Mutating a Minibinder Against a Head-Tail Adaptor Protein

The target is a head-tail adaptor protein from Pseudonocardiaceae.

Target sequence: MRALATCRASLFRGYTTDPHTGDEMPSTEPVGTPFPAAIDERESRVWDSSTQTPRVVRVIRCTVPSTLEVEIGDRLRDDTNGETFTVQLVTRPRAPAGHRPETVLELRRVG

Starting binder sequence: QDFKDWFNENPDEYIEQLAESAEENEGASPESVISSFAYAYADDDDEYDYMYSRLYDLFLEYLSS

Structure prediction before any mutation:
């Protein structure tokens, strides 16, 4: 069973214009309120359909509440340690009756 | 909860979810979409491998229809 530590995270969306330079810069204003997140960087097995062979890839994933409004391209910050990621893929599974899986994000680390 | 029984009883629902996810995540590889779902539903690596294999087979059937 996966036992993942939950952290507090914040979400950011879009860009704004730096008034000094006119340059476009990432927005620093959070979208919504902080939320619990479980960030999991591990190797996952996948089947490579183009070569018909199994592959092992290193993937950063994050489990978040199903009620979170999140989009591809959003930035997620782990508020515990300041690490920042971009959201690359959003998966919203529908559970069997009486059990509801949380939303799963695929992340890419930023700088 | 008997995830394998639930999955085998609702194959159309999983195909629908895969299709919706592929549309929502334009440009994502089929492997990434399937892997994310397998991760989401599995509690351990054995369940992940099982789920990945079943979802992959369903996706191939969908593409060939």
């Amino acid at each position: 069973m996966r036992a993942l530590a939950t952290c507090r995270a914040s979400l950011f969306r879009g860009y704004t214009t730096d008034p000094h330079t006119g340059d476009e810069m990432p927005s620093t204003e959070p979208v919504g309120t902080p939320f619990p997140a479980a960030i999991d960087e591990r190797e996952s097995r996948v089947w490579d359909s183009s070569t018909q062979t199994p592959r092992v890839v290193r993937v950063i994933r994050c489990t978040v509440p199903s009620t979170l409004e999140v989009e591809i391209g959003d930035r997620l910050r782990d508020d515990t340690n300041g690490e920042t990621f971009t959201v690359q893929l959003v998966t919203r599974p529908r559970a069997p009756a009486g059990h509801r899986p949380e939303t799963v994000l695929e992340l890419r680390r930023v700088g | 909860q008997d995830f394998k029984d639930w999955f085998n009883e609702n194959p159309d629902e999983y195909i629908e979810q895969l299709a919706e996810s592929a549309e929502e995540n334009e440009g994502a590889s089929p492997e990434s979409v399937i892997s994310s779902f397998a991760y989401a539903y599995a509690d351990d690596d054995d369940e992940y491998d099982y789920m990945y294999s079943r979802l992959y087979d369903l996706f191939l059937e969908y593409l060939s229809s």

All structures and outcomes described here are computed predictions, not experimental measurements.

1. The Y48E/Y56H variant is set against the running best, initially the starting binder, and its predicted binding is inferior. Binder Y48, in helix 4, hydrogen-bonds to the backbone of target R45; E48 instead forms salt bridges with target R2, R42 and R61. Farther along the helix, H56 gives up the packing of Y56 on target S49, and binder Y52 leaves target V46 and W47. The new charge pairs apparently fail to offset the loosening of this helix.

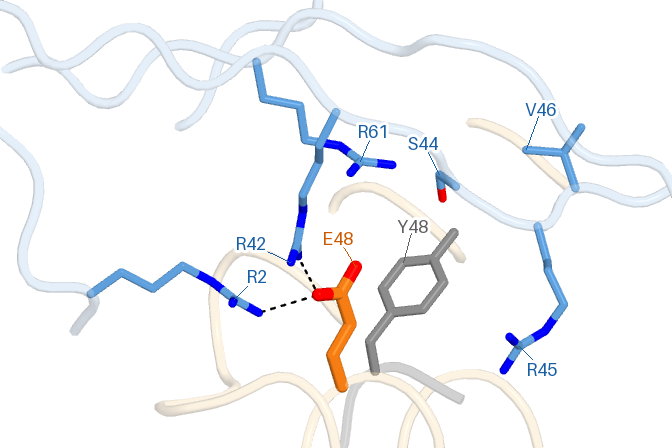
Y48E beside target R2, R42, R45 and R61, with the old side chain in gray, the new one in orange and target residues in blue. In every panel, a dashed line is a polar contact in that particular model; a bond that most other predictions lack is treated as absent in the text.

2. For W6M/N25E/Y39F, the predicted binding outlook is strongly negative. No reliable bound arrangement emerges. In the running best, W6 rests on target A95 and P96, and the loop residue N25 hydrogen-bonds to the backbone of target V90. Y39, in helix 3, lies against target R2, D40, R61 and V104 and hydrogen-bonds to D40. Phenylalanine lacks the hydroxyl suited to that carboxylate, though any of the mutations could be responsible.

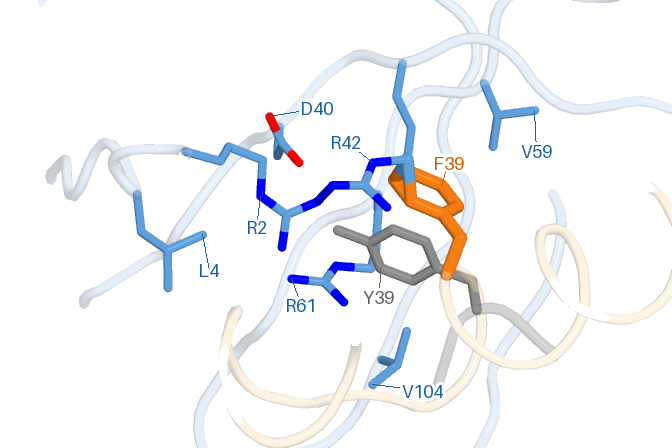
Y39F among target R2, D40, R61 and V104.

3. The modelled interaction between the target and the E13K/E20Q/Y39E variant suffers severely. The binder's placement is uncertain, so only the old contacts offer clues. In helix 2, E20 pairs with target R94 and E13 grazes it, and the mutations make this stretch less attractive to an arginine. Glutamate at binder position 39 also removes the ring and could repel target D40.

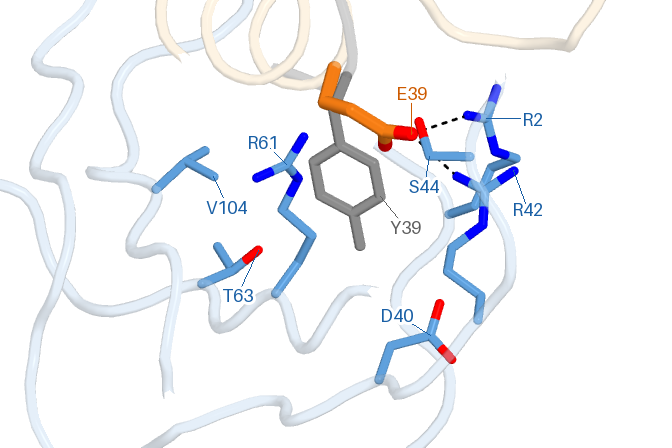
Y39E with target R2, D40, R42, R61 and V104.

4. The predicted grip of the E16A/E24T variant neither tightens nor loosens appreciably, and the running best stands. Alanine gives up the salt bridge from binder E16 to target R94, while position 24 remains marginal, near target I72. The E16 bridge thus appears dispensable, perhaps because binder E20 also pairs with that arginine.

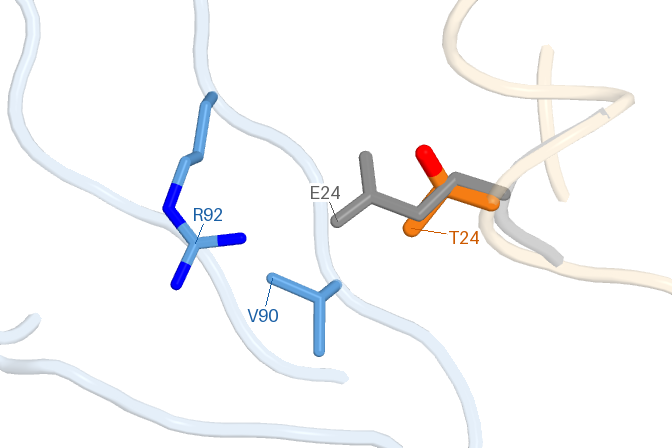
E24T near target V90 and R92.

5. Set against the running best, the V33A/Y39M/Y52H variant is far inferior in predicted binding. The complex cannot be modelled with confidence. Binder V33 only skims target L89, but Y39 is closely engaged around target D40 and R61, and Y52 lies on target V46 and W47, bonding to the latter's backbone. Replacing both tyrosines plausibly costs too much aromatic surface and hydrogen bonding.

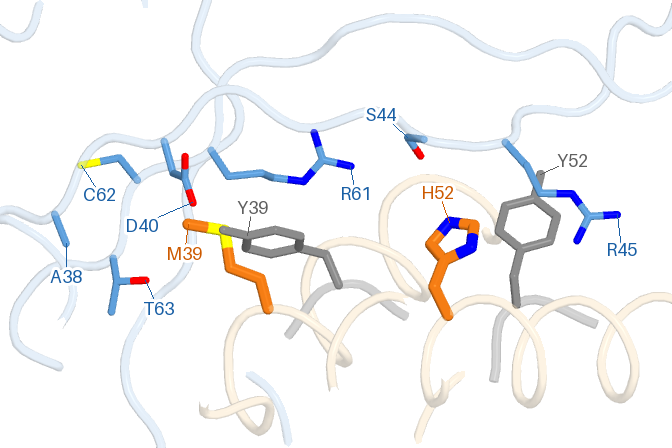
Y39M and Y52H with target D40, S44, R45, R61 and T63.

6. For W6N/A40T, the computed binding outlook is negative. The small, polar N6 scarcely reaches target P96, where the helix 1 tryptophan covered both A95 and P96. Binder T40 adds target V104 to the alanine's contact with P93, but its neighbors give way: S36 leaves target T91, and Y41 loses its bond to the backbone of target R94. Either the missing ring or a poorly fitting branched side chain could explain the decline.

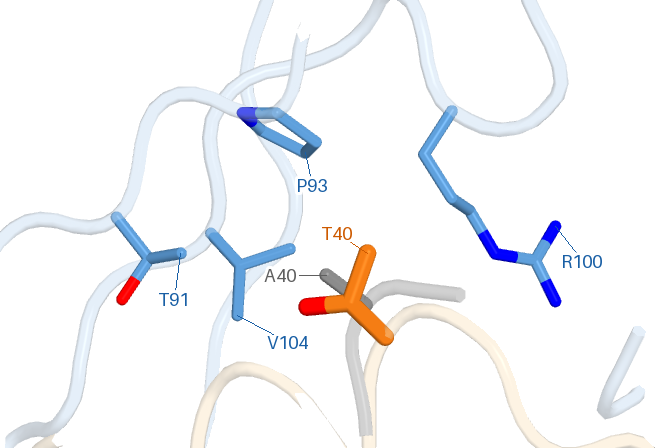
A40T among target T91, P93, R100 and V104.

7. The predicted interaction between the target and the S35W/Y48L/Y52V variant suffers greatly. Binder W35 lies on target R45, replacing the serine's hydrogen bond to target R61. L48 and V52 retain almost no contact, whereas the tyrosines bonded to the backbone of target R45 and W47. This stretch of target seems to favor side chains with both reach and a polar tip.

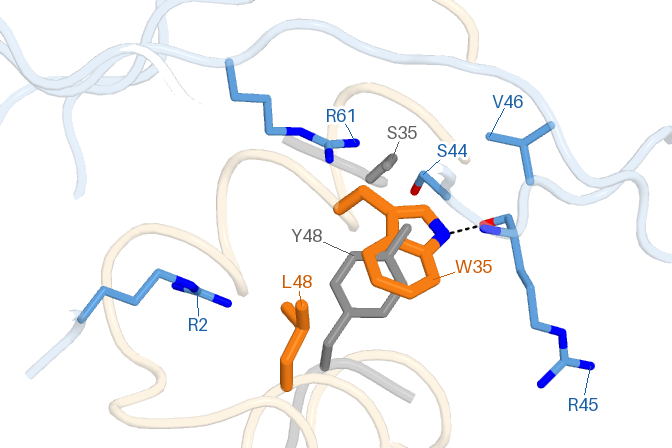
S35W and Y48L with target R2, S44, R45, V46 and R61.

8. The modelled grip of the N25Q/D49R variant loosens sharply. Binder Q25 preserves the asparagine's packing on target I72 and L89 and its bond to the V90 backbone, and adds packing on V90. R49, however, abandons the salt bridge that binder D49 made with target R45. Reversing the charge opposite an arginine is the likelier cause, although it is not tested alone.

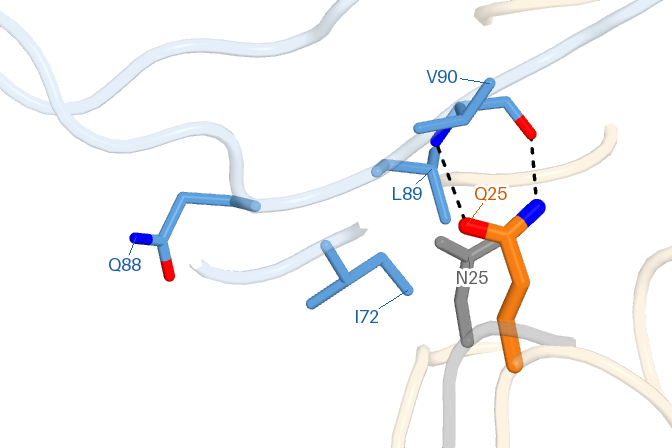
N25Q beside target I72, Q88, L89 and V90.

9. The E13Q/Y48H variant, compared with the running best, shows inferior predicted binding. Binder Q13 loses only a faint contact with target R94. H48 brushes target R2 and S44 without the tyrosine's bond to the R45 backbone, and binder Y52 no longer rests on target W47. A ring alone seems insufficient at position 48, perhaps because histidine is too short.

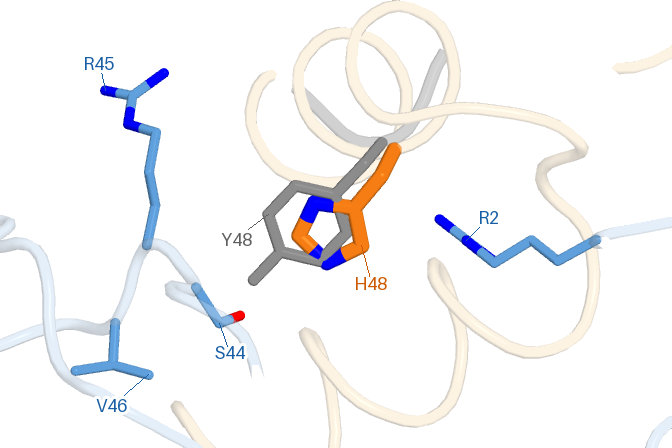
Y48H near target R2, S44, R45 and V46.

10. The predicted binding outlook for S32A/S36Y/D49V is strongly negative. No dependable complex is obtained. Binder S32 lies at the fringe of target L89 and E106, whereas S36 sits directly on target T91, where a tyrosine may not fit. Valine at position 49 also removes the charge that paired with target R45.

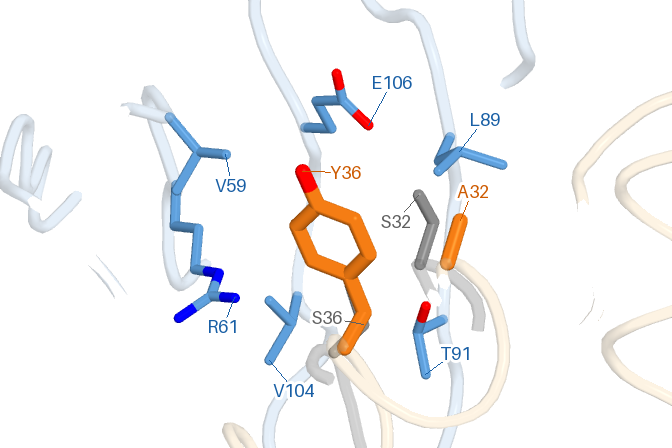
S36Y and S32A with target R61, L89, T91, V104 and E106.

11. The computed interaction between the target and the E24A/E31M/S32Y variant suffers. Binder M31 removes a negative charge near target D48 and settles on target W47. Y32 reaches target V57, where the serine only grazed L89 and E106, and A24 stays peripheral. These changes look favorable or harmless, so the contacts do not explain the result.

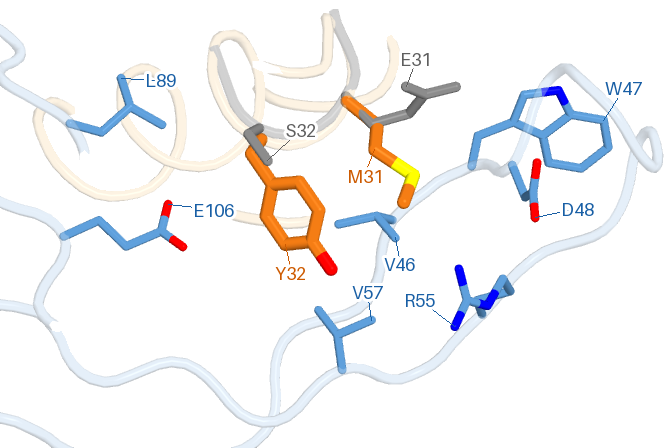
E31M and S32Y with target W47, D48, V57, L89 and E106.

12. The predicted grip of the E20Q/Y39W/A40V variant loosens greatly. Binder Q20 reduces the salt bridge with target R94 to a hydrogen bond. W39 keeps the tyrosine's packing and adds target L4, but loses the hydrogen bonds to target D40 and R2. V40 touches target V104 as well as P93. Extra nonpolar contact appears to be a poor exchange for matched polar groups here.

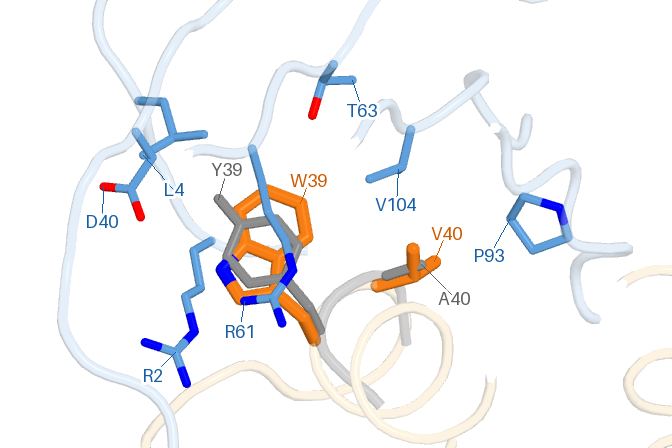
Y39W and A40V with target R2, L4, D40, R61, P93 and V104.

13. Against the running best, the Q17D/Y41F/Y48M variant is predicted to be inferior in binding. Binder D17 extends the glutamine's backbone bonding from target R94 to A95. F41 keeps target P93 and gains A95, H99 and P101, but forfeits the tyrosine's bond to the R94 backbone. M48 cannot reproduce the bond to the backbone of target R45. The missing tyrosine hydroxyls may outweigh the gains.

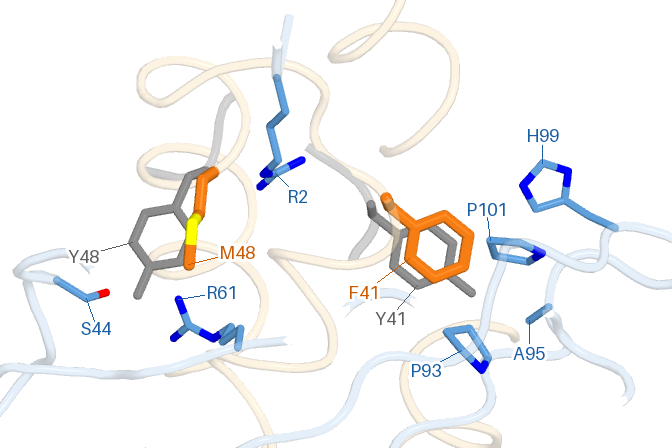
Y41F and Y48M with target R2, R61, P93, A95, H99 and P101.

14. For E20D/N25A/D44E, the modelled binding outlook is strongly negative. Binder D20 keeps its charge but no longer holds target R94, suggesting that length matters. A25 loses the bond to the backbone of target V90 and most of the packing on I72 and L89. The binder's loop position 44 has no stable contact before or after, so the shortened side chains are the likelier causes.

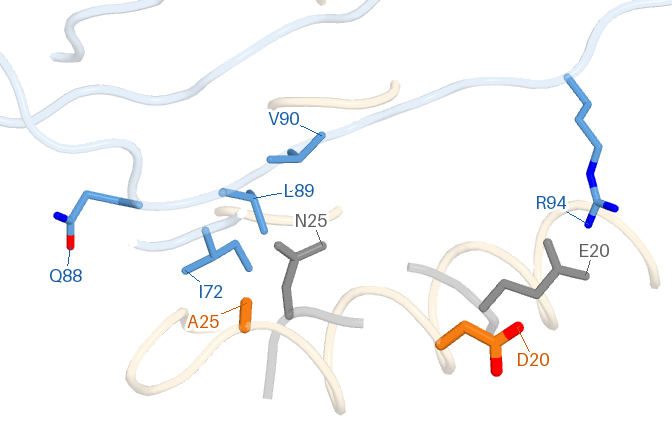
N25A and E20D with target I72, L89, V90 and R94.

15. The predicted interaction between the target and the E24Y/A42V/D45L variant suffers. Binder Y24 turns a marginal position into packing on target I72 and V90, and the backbone of V42 bonds to target R2. L45, however, loses the aspartate's salt bridge with target R42, and binder S36 leaves target T91. Removing an acid from helix 4, which faces several arginines, may cost more than the new contacts return.

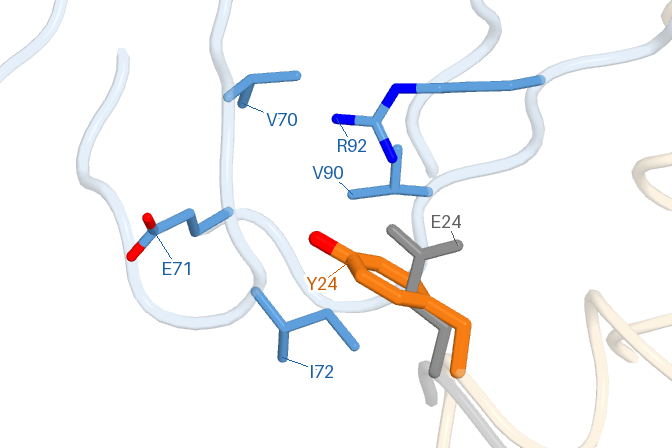
E24Y beside target V70, I72, V90 and R92.

16. The predicted grip of the N10Y/V33I variant tightens, and it becomes the running best. Binder N10, in the loop after helix 1, has no lasting target contact, whereas Y10 rests on target P96. I33, like the valine, only skims target L89, and binder E24 now packs on target V90. Aromatic rings pair well with proline, making Y10 the likelier contributor, though I33 could help seat the helices.

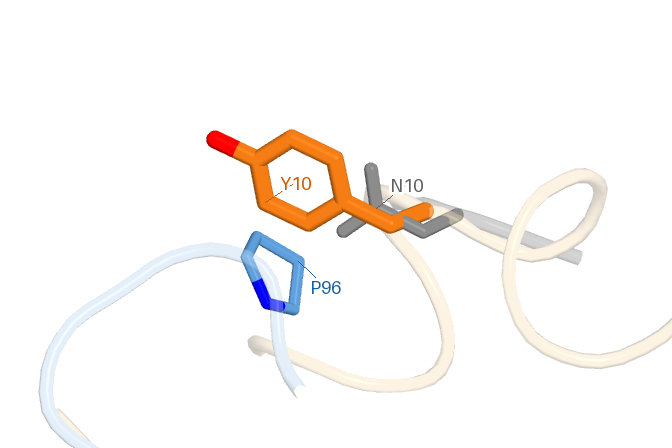
N10Y beside target P96.

17. The Y14F/A40Y/D44S variant is set against the running best, now carrying N10Y and V33I, and its predicted binding is superior, so it takes over. Binder F14 packs on target P96, which the tyrosine only grazed. Y40 retains the alanine's current contacts with target P93 and V104, extends to M1 and E102, and hydrogen-bonds to E102 and the R100 backbone. S44 remains marginal, while binder Y39 releases target R2 and binder W6 leaves target A95. Y40 plausibly contributes most, with a reach and polar tip that the threonine and valine tried earlier could not match, but its effect is not isolated.

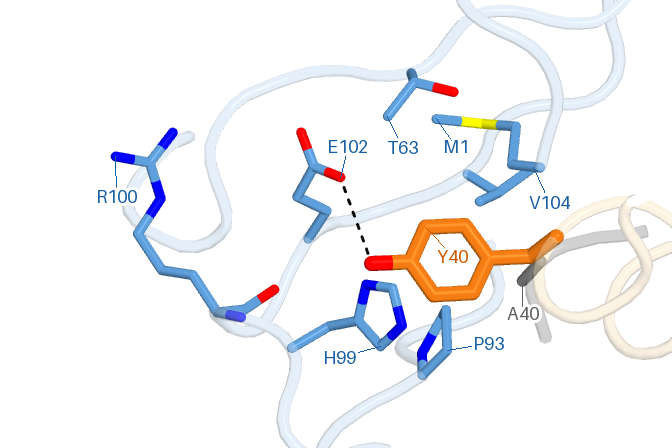
A40Y among target M1, P93, R100, E102 and V104.

18. For S21N/Y56H, the predicted binding outlook is negative, and neither mutation is kept. Binder N21 improves on the serine's faint contacts, packing on target T91 and bonding to the R92 backbone. H56 touches target W47 but gives up the tyrosine's packing on D48 and bond to the S49 backbone. Binder Y10, E13 and F14 also all leave target P96. These losses probably outweigh the gain at position 21.

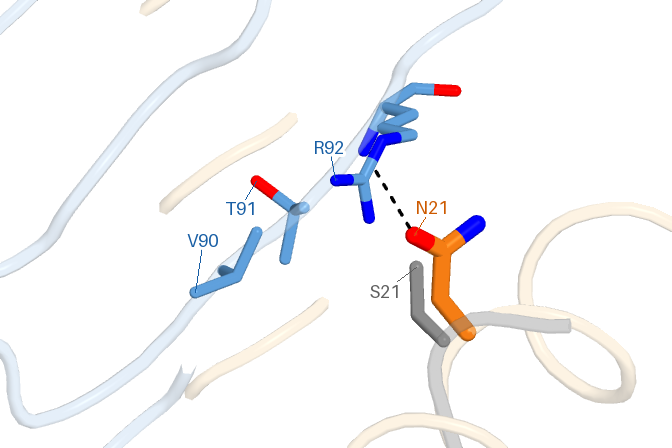
S21N beside target V90, T91 and R92.

The best design overall is variant 17, which carries N10Y, Y14F, V33I, A40Y and D44S. Its interface is modelled with confidence, and its predicted binding is far better than that of the starting binder.

Final binder sequence: QDFKDWFNEYPDEFIEQLAESAEENEGASPESIISSFAYYYADSDDEYDYMYSRLYDLFLEYLSS

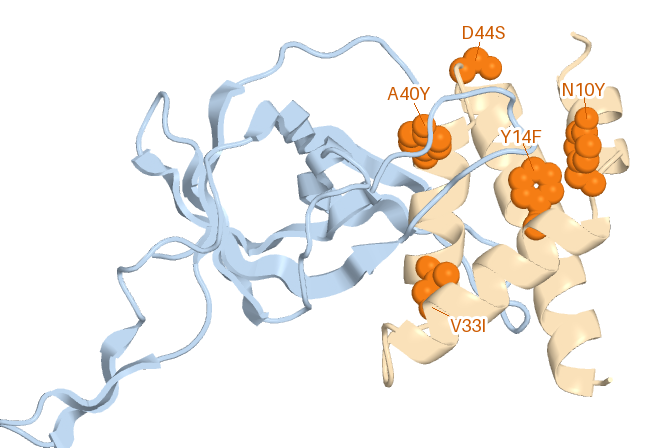
The final complex, with the target in pale blue, the binder in pale orange and the side chains that differ from the start as orange spheres.

The predictions favor aromatic side chains around the target's prolines: binder W6, Y10 and F14 at P96, and binder F37, Y40 and Y41 at P93. They also favor tyrosines where a ring can be combined with a hydrogen bond. Binder Y39 serves target D40, Y40 serves target R100 and E102, and Y41 serves the backbone of target R94. Along helix 4, Y48, Y52 and Y56 follow the target backbone at R45, W47 and S49.

The target's arginines appear to want acids of suitable reach, notably binder E20 for R94, D49 for R45, and D45 for R42 or R2, while binder E16 seems optional. An amide at binder position 25 suits the backbone of target V90, and the small serines at 35 and 36 suit target R61 and T91.

The predictions disfavor replacing the tyrosines at 39, 41, 48, 52 and 56, shortening or neutralizing E20, removing the charge of D49, and adding bulk at 35 or 36. Because the mutations come in groups, each of these preferences is an inference. Taken together, they favor extending aromatic contact from underused positions while preserving the hydrogen bonds and charge pairs that hold the helices against the target.